Nanobody mutations against an NlpC/P60 domain protein

A helical alanine, offering little more than a methyl group and its backbone, sits among arginines, a glutamate and a methionine at this site on the target, an NlpC/P60 domain-containing protein from Sphingomonadaceae. The binder is a 115-residue nanobody.

Target sequence: MSNIVERARAMIGVPFRLHGRSGSGLDCVGLAAVALGRDGASDVPCAYGLRSGDVARAEGWLRAAGLRPVTVARPGDLALVRPGPLQLHLMIGTGTGFVHAHAGLGRVVEMPGVSPWPVLGWWRA

Starting nanobody: QLQLVESGGGLVQAGGSMRLSCAASRNIIGYVMGWHRQAPGKQRELVAKISSDFSIYADSVKGRFTISRDNTKNTVYLQMNSLKVEDTAVYYCAAQNLSTLQEYWGQGTQVTVSS

Numbering runs sequentially along each chain, without an antibody scheme, which makes that alanine Ala10. In the starting model, the nanobody's CDR loops and nearby framework meet the target's Glu6 to Ile12 stretch and its Ser22 to Ser24 loop. All structures and outcomes here are computed, and none is confirmed by experiment. Each variant is built on and compared with the best design so far, called the reference.

1. Against the reference, Lys49→Val is predicted to leave the nanobody a far poorer binder. This CDR2 lysine hydrogen-bonds to the backbone of target Ala10 and Ile12. Valine is short and has no side-chain donor, so the loss of those bonds probably explains why the variant finds no reliable pose.

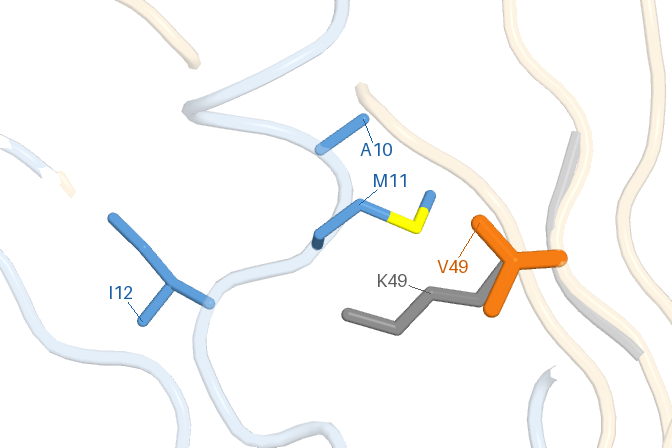
Lys49→Val overlaid on the reference pose, with the old side chain in gray, the new one in orange, and target Ala10, Met11 and Ile12 in blue. Each close-up shows one of several predicted models, with close polar atoms joined by dashes; a bond that most other predictions lack is treated as absent in the text.

2. The nanobody bearing Tyr57→Met is predicted to stick to the target better than the reference. Both residues make the same backbone-to-backbone hydrogen bond from CDR2 to target Gly23, so the contacts do not explain the gain. Met57 is carried forward in the new reference.

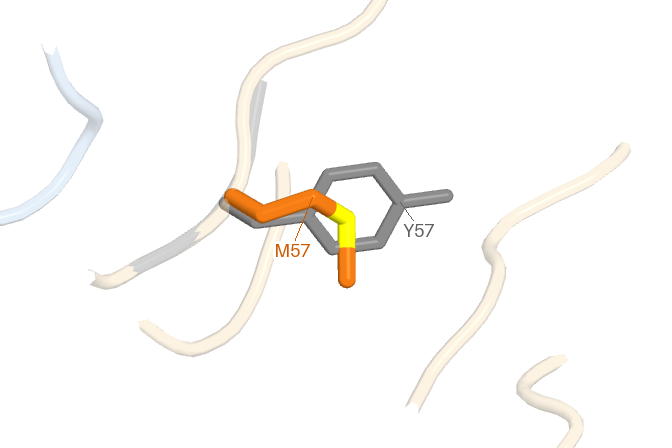
Tyr57→Met, with no target residue near enough to be drawn.

3. In the Leu98→Phe variant, modelled binding is much weaker than in the reference. Leu98 in CDR3 rests against target Glu6, Arg9 and Ala10 and makes a backbone hydrogen bond to Arg9. The variant cannot be placed with confidence, perhaps because a rigid ring does not fit the helix surface that accepts a branched leucine.

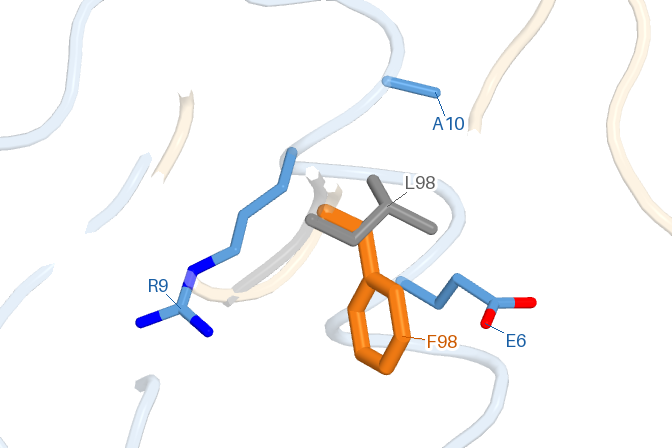
Leu98→Phe beside target Glu6, Arg9 and Ala10.

4. In this nanobody, Ser51→Asp sharply reduces predicted binding. Ser51 in CDR2 has no lasting contact with the target, and the variant has no dependable pose, so contacts offer no direct explanation. A carboxylate here might be repelled by target Glu6 or disturb the CDR2 loop.

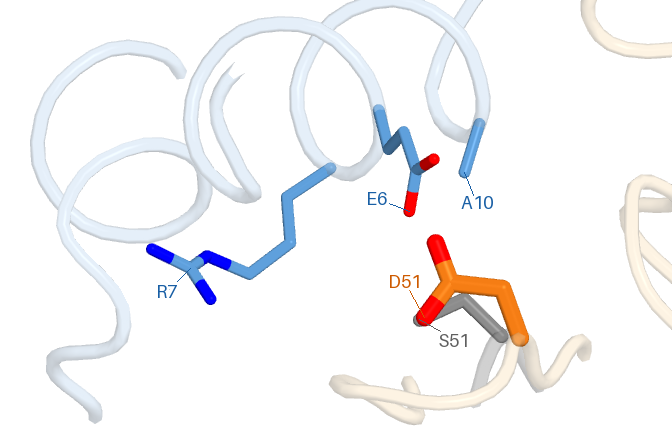
Ser51→Asp overlaid on the reference pose, near target Glu6, Arg7 and Ala10.

5. Computed binding to the target, given Phe54→Leu, drops steeply. The CDR2 phenylalanine lies against target Arg7 and Val34, whereas the leucine variant settles into no clear position. Hydrophobicity alone seems insufficient, and a broad, flat ring may be needed to cover the arginine and valine side chains together.

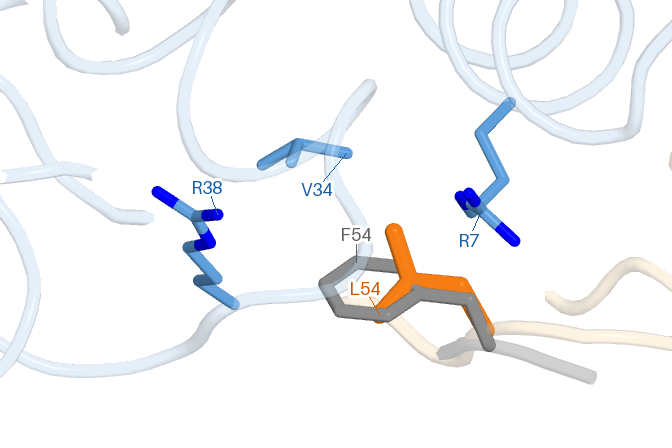
Phe54→Leu overlaid on the reference pose, with target Arg7, Val34 and Arg38.

6. In silico, the Val32→Trp variant's affinity declines greatly relative to the reference. Val32 in CDR1 sits against target Ala10, one small nonpolar side chain meeting another. With tryptophan the docking becomes uncertain, probably because the bulky indole keeps the helix from approaching closely.

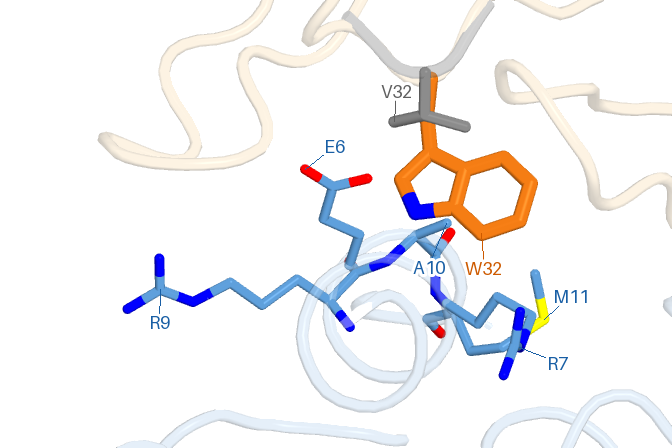
Val32→Trp overlaid on the reference pose, with target Glu6, Arg7, Arg9, Ala10 and Met11.

7. Gln96→Phe is predicted to make a much poorer binder than the reference. Gln96 in CDR3 only grazes target Arg9 and Ile12, so there is little direct contact to lose, yet the variant yields no trustworthy complex. The stiff ring may crowd this spot or reshape CDR3.

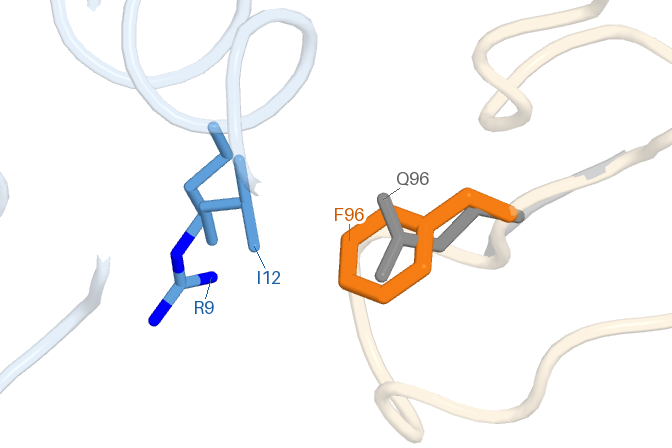
Gln96→Phe overlaid on the reference pose, next to target Arg9 and Ile12.

8. The nanobody bearing Ile56→Asn is expected to hold the target far less well than the reference. Ile56 in CDR2 nestles against target Met11, Ser22 and Gly23, bridging the end of the helix and the neighbouring loop. The variant's placement is unresolved. Asparagine is similar in size but polar, which suggests that this patch needs a nonpolar partner.

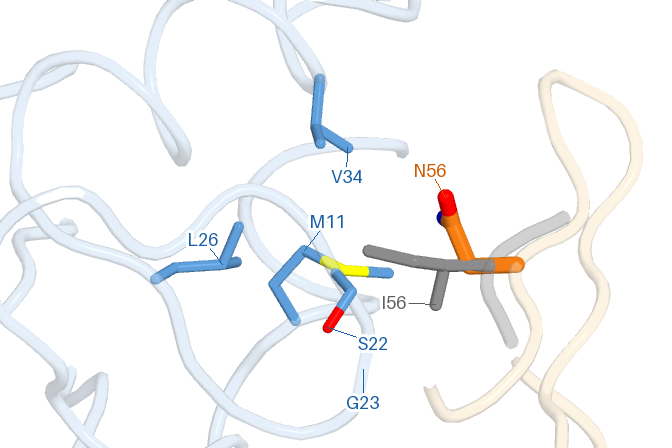
Ile56→Asn overlaid on the reference pose, among target Met11, Ser22, Gly23, Leu26 and Val34.

9. In the Ser52→Arg variant, the modelled association with the target is stronger than in the reference. The CDR2 serine just brushes target Glu6, while arginine lies along that glutamate, forms a salt bridge with it and hydrogen-bonds to target Asn3. Binder Asp53 also ends up near the like charge of Glu6, a cost the new bonds appear to outweigh. Arg52 joins Met57 in the reference.

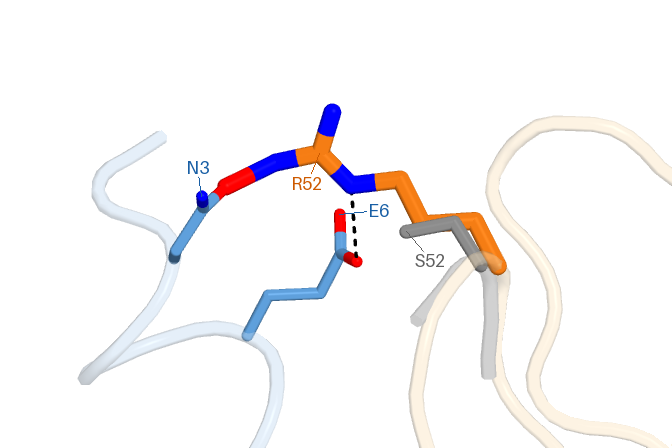
Ser52→Arg with target Asn3 and Glu6.

10. In this binder, Arg52→His greatly reduces computed binding. Arginine's links to target Asn3 and Glu6 give way to a complex with no well-defined arrangement. Histidine is shorter and mostly neutral, a poor substitute in a salt bridge. Serine supports a pose without that bridge, however, so the ring's shape may also be at fault.

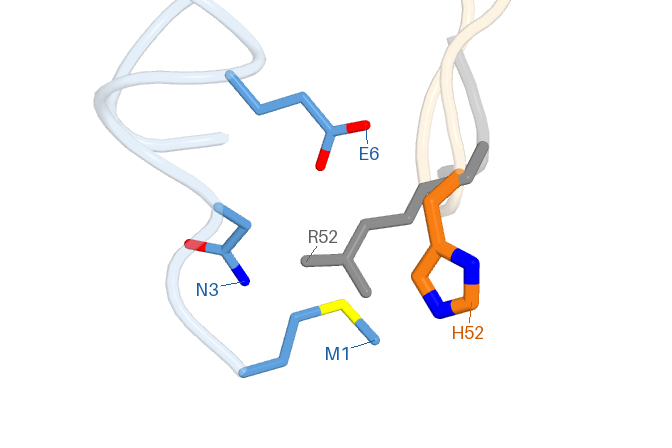
Arg52→His with target Met1, Asn3 and Glu6.

11. Predicted binding, given Phe54→Tyr, falls a long way. In the reference, Phe54 contacts target Arg7, Met11 and Val34. Tyrosine keeps Arg7 and Val34, loses Met11, touches target Gly37 and hydrogen-bonds to the backbone of target Arg38. The hydroxyl may draw the ring out of its nonpolar seat, at a price the extra hydrogen bond does not repay.

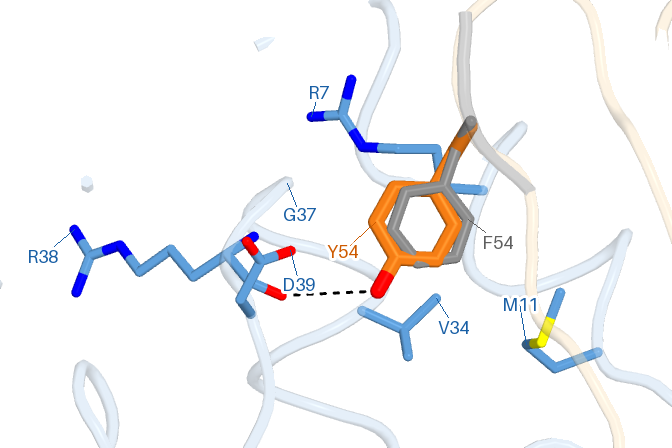
Phe54→Tyr among target Arg7, Met11, Val34, Gly37, Arg38 and Asp39.

12. In silico, the Glu103→Leu variant's affinity is about on par with the reference. Neither side chain at this CDR3 position keeps steady contact with the target, which fits the neutral result. The close approach of binder Asp53 to target Glu6 disappears without evident benefit, and the reference retains Glu103.

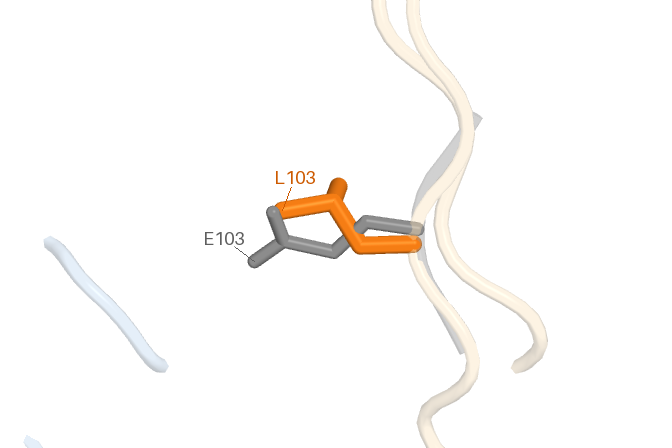
Glu103→Leu, with no target residue within drawing range.

13. Against the reference, Gln96→Arg is predicted to leave the nanobody a better binder. Where glutamine only skims target Arg9 and Ile12, arginine presses against Ile12, and binder Lys49 gains contact with target Met11. No new salt bridge appears, so the benefit plausibly comes from a long, flexible chain fitting where phenylalanine's rigid ring cannot. Arg96 is carried forward with Arg52 and Met57.

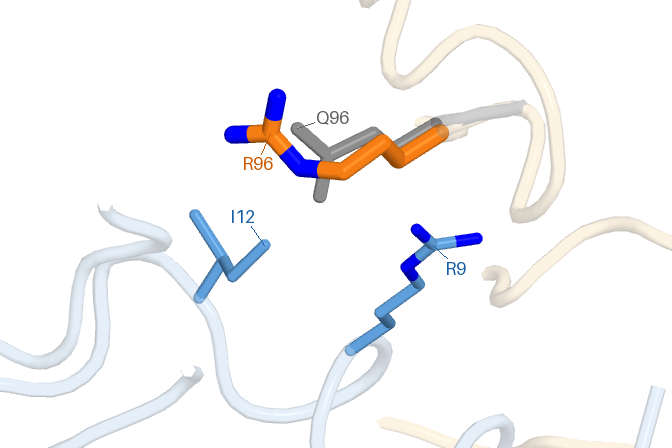
Gln96→Arg beside target Arg9 and Ile12.

14. The nanobody bearing Leu101→Asn is modelled as sticking to the target less well than the reference. Leu101 in CDR3 leans on target Arg9, Ile12 and Glu110. Asparagine trades that packing for a hydrogen bond to Glu110, which is probably worth less because water competes for the same polar groups.

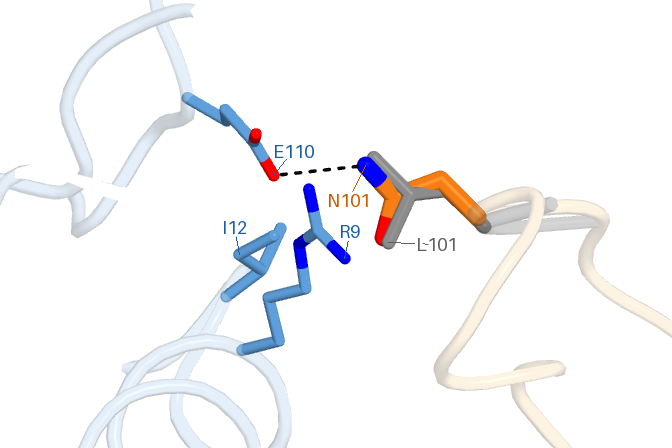
Leu101→Asn with target Arg9, Ile12 and Glu110.

15. In the Ser99→Phe variant, predicted binding is far weaker than in the reference. Ser99 in CDR3 makes only glancing contact with target Met1 and Arg9, and the variant has no convincing pose. Lost contacts hardly account for this, but a large ring might collide with the target or displace the neighbouring binder Leu98.

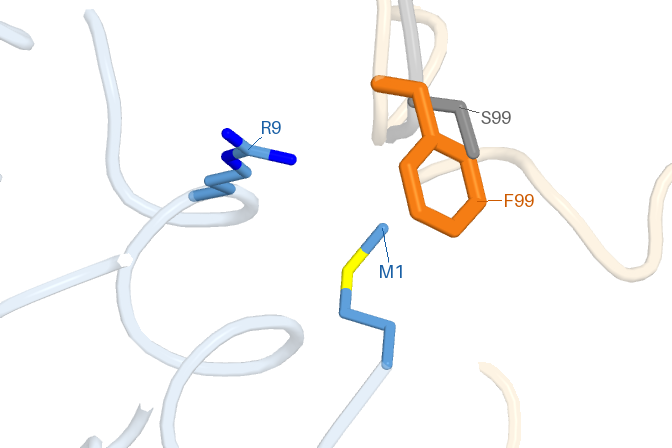
Ser99→Phe overlaid on the reference pose, near target Met1 and Arg9.

16. In this nanobody, Phe54→Lys severely cuts modelled binding. The reference ring now fits against target Arg7, Ala10, Met11 and Val34, while the lysine variant docks in no reliable way. Lysine would put a positive charge on a largely nonpolar patch beside an arginine. Taken with leucine and tyrosine, it suggests a need for an aromatic ring without a polar tip.

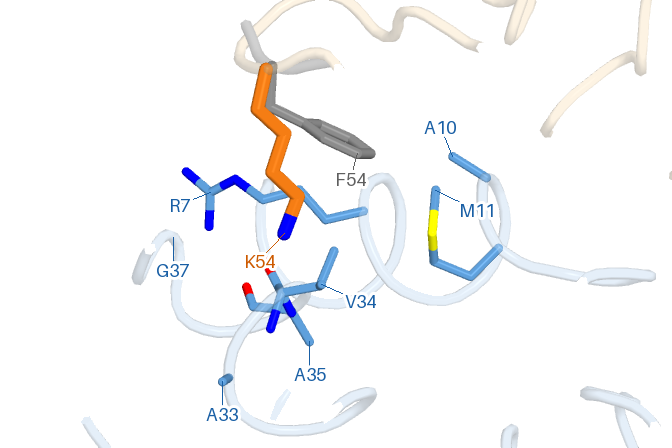
Phe54→Lys overlaid on the reference pose, with target residues including Arg7, Ala10, Met11 and Val34.

The best design overall is variant 13, which carries Ser52→Arg, Tyr57→Met and Gln96→Arg. It is predicted to bind far better than the starting nanobody, and its interface is modelled with confidence.

Final nanobody: QLQLVESGGGLVQAGGSMRLSCAASRNIIGYVMGWHRQAPGKQRELVAKISRDFSIMADSVKGRFTISRDNTKNTVYLQMNSLKVEDTAVYYCAARNLSTLQEYWGQGTQVTVSS

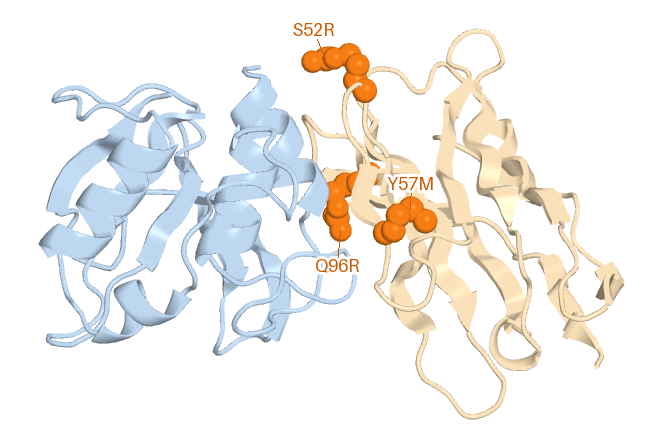
The whole final complex, with the target in pale blue, the nanobody in pale orange and the side chains that differ from the start as orange spheres.

For this target, the predictions favor a close, mostly nonpolar fit around Ala10, Met11 and Ile12. On the binder, that means a small Val32, a plain aromatic Phe54, and branched aliphatic side chains at Ile56, Leu98 and Leu101. Long, flexible basic residues complete the fit: Lys49 donates hydrogen bonds to the target backbone, Arg52 reaches target Asn3 and Glu6, and Arg96 lies against target Ile12. The target's Ser22 to Ser24 loop is held by the backbone of binder position 57, where methionine is preferred to tyrosine for unclear reasons, and by framework Leu46 and Asp59, which remain untested.

The predictions disfavor bulky rings at binder positions 32, 52, 96, 98 and 99, aspartate at 51, and every replacement tried for Phe54. They also argue against giving up nonpolar packing for a polar group at 54, 56 or 101, even where that group gains a hydrogen bond.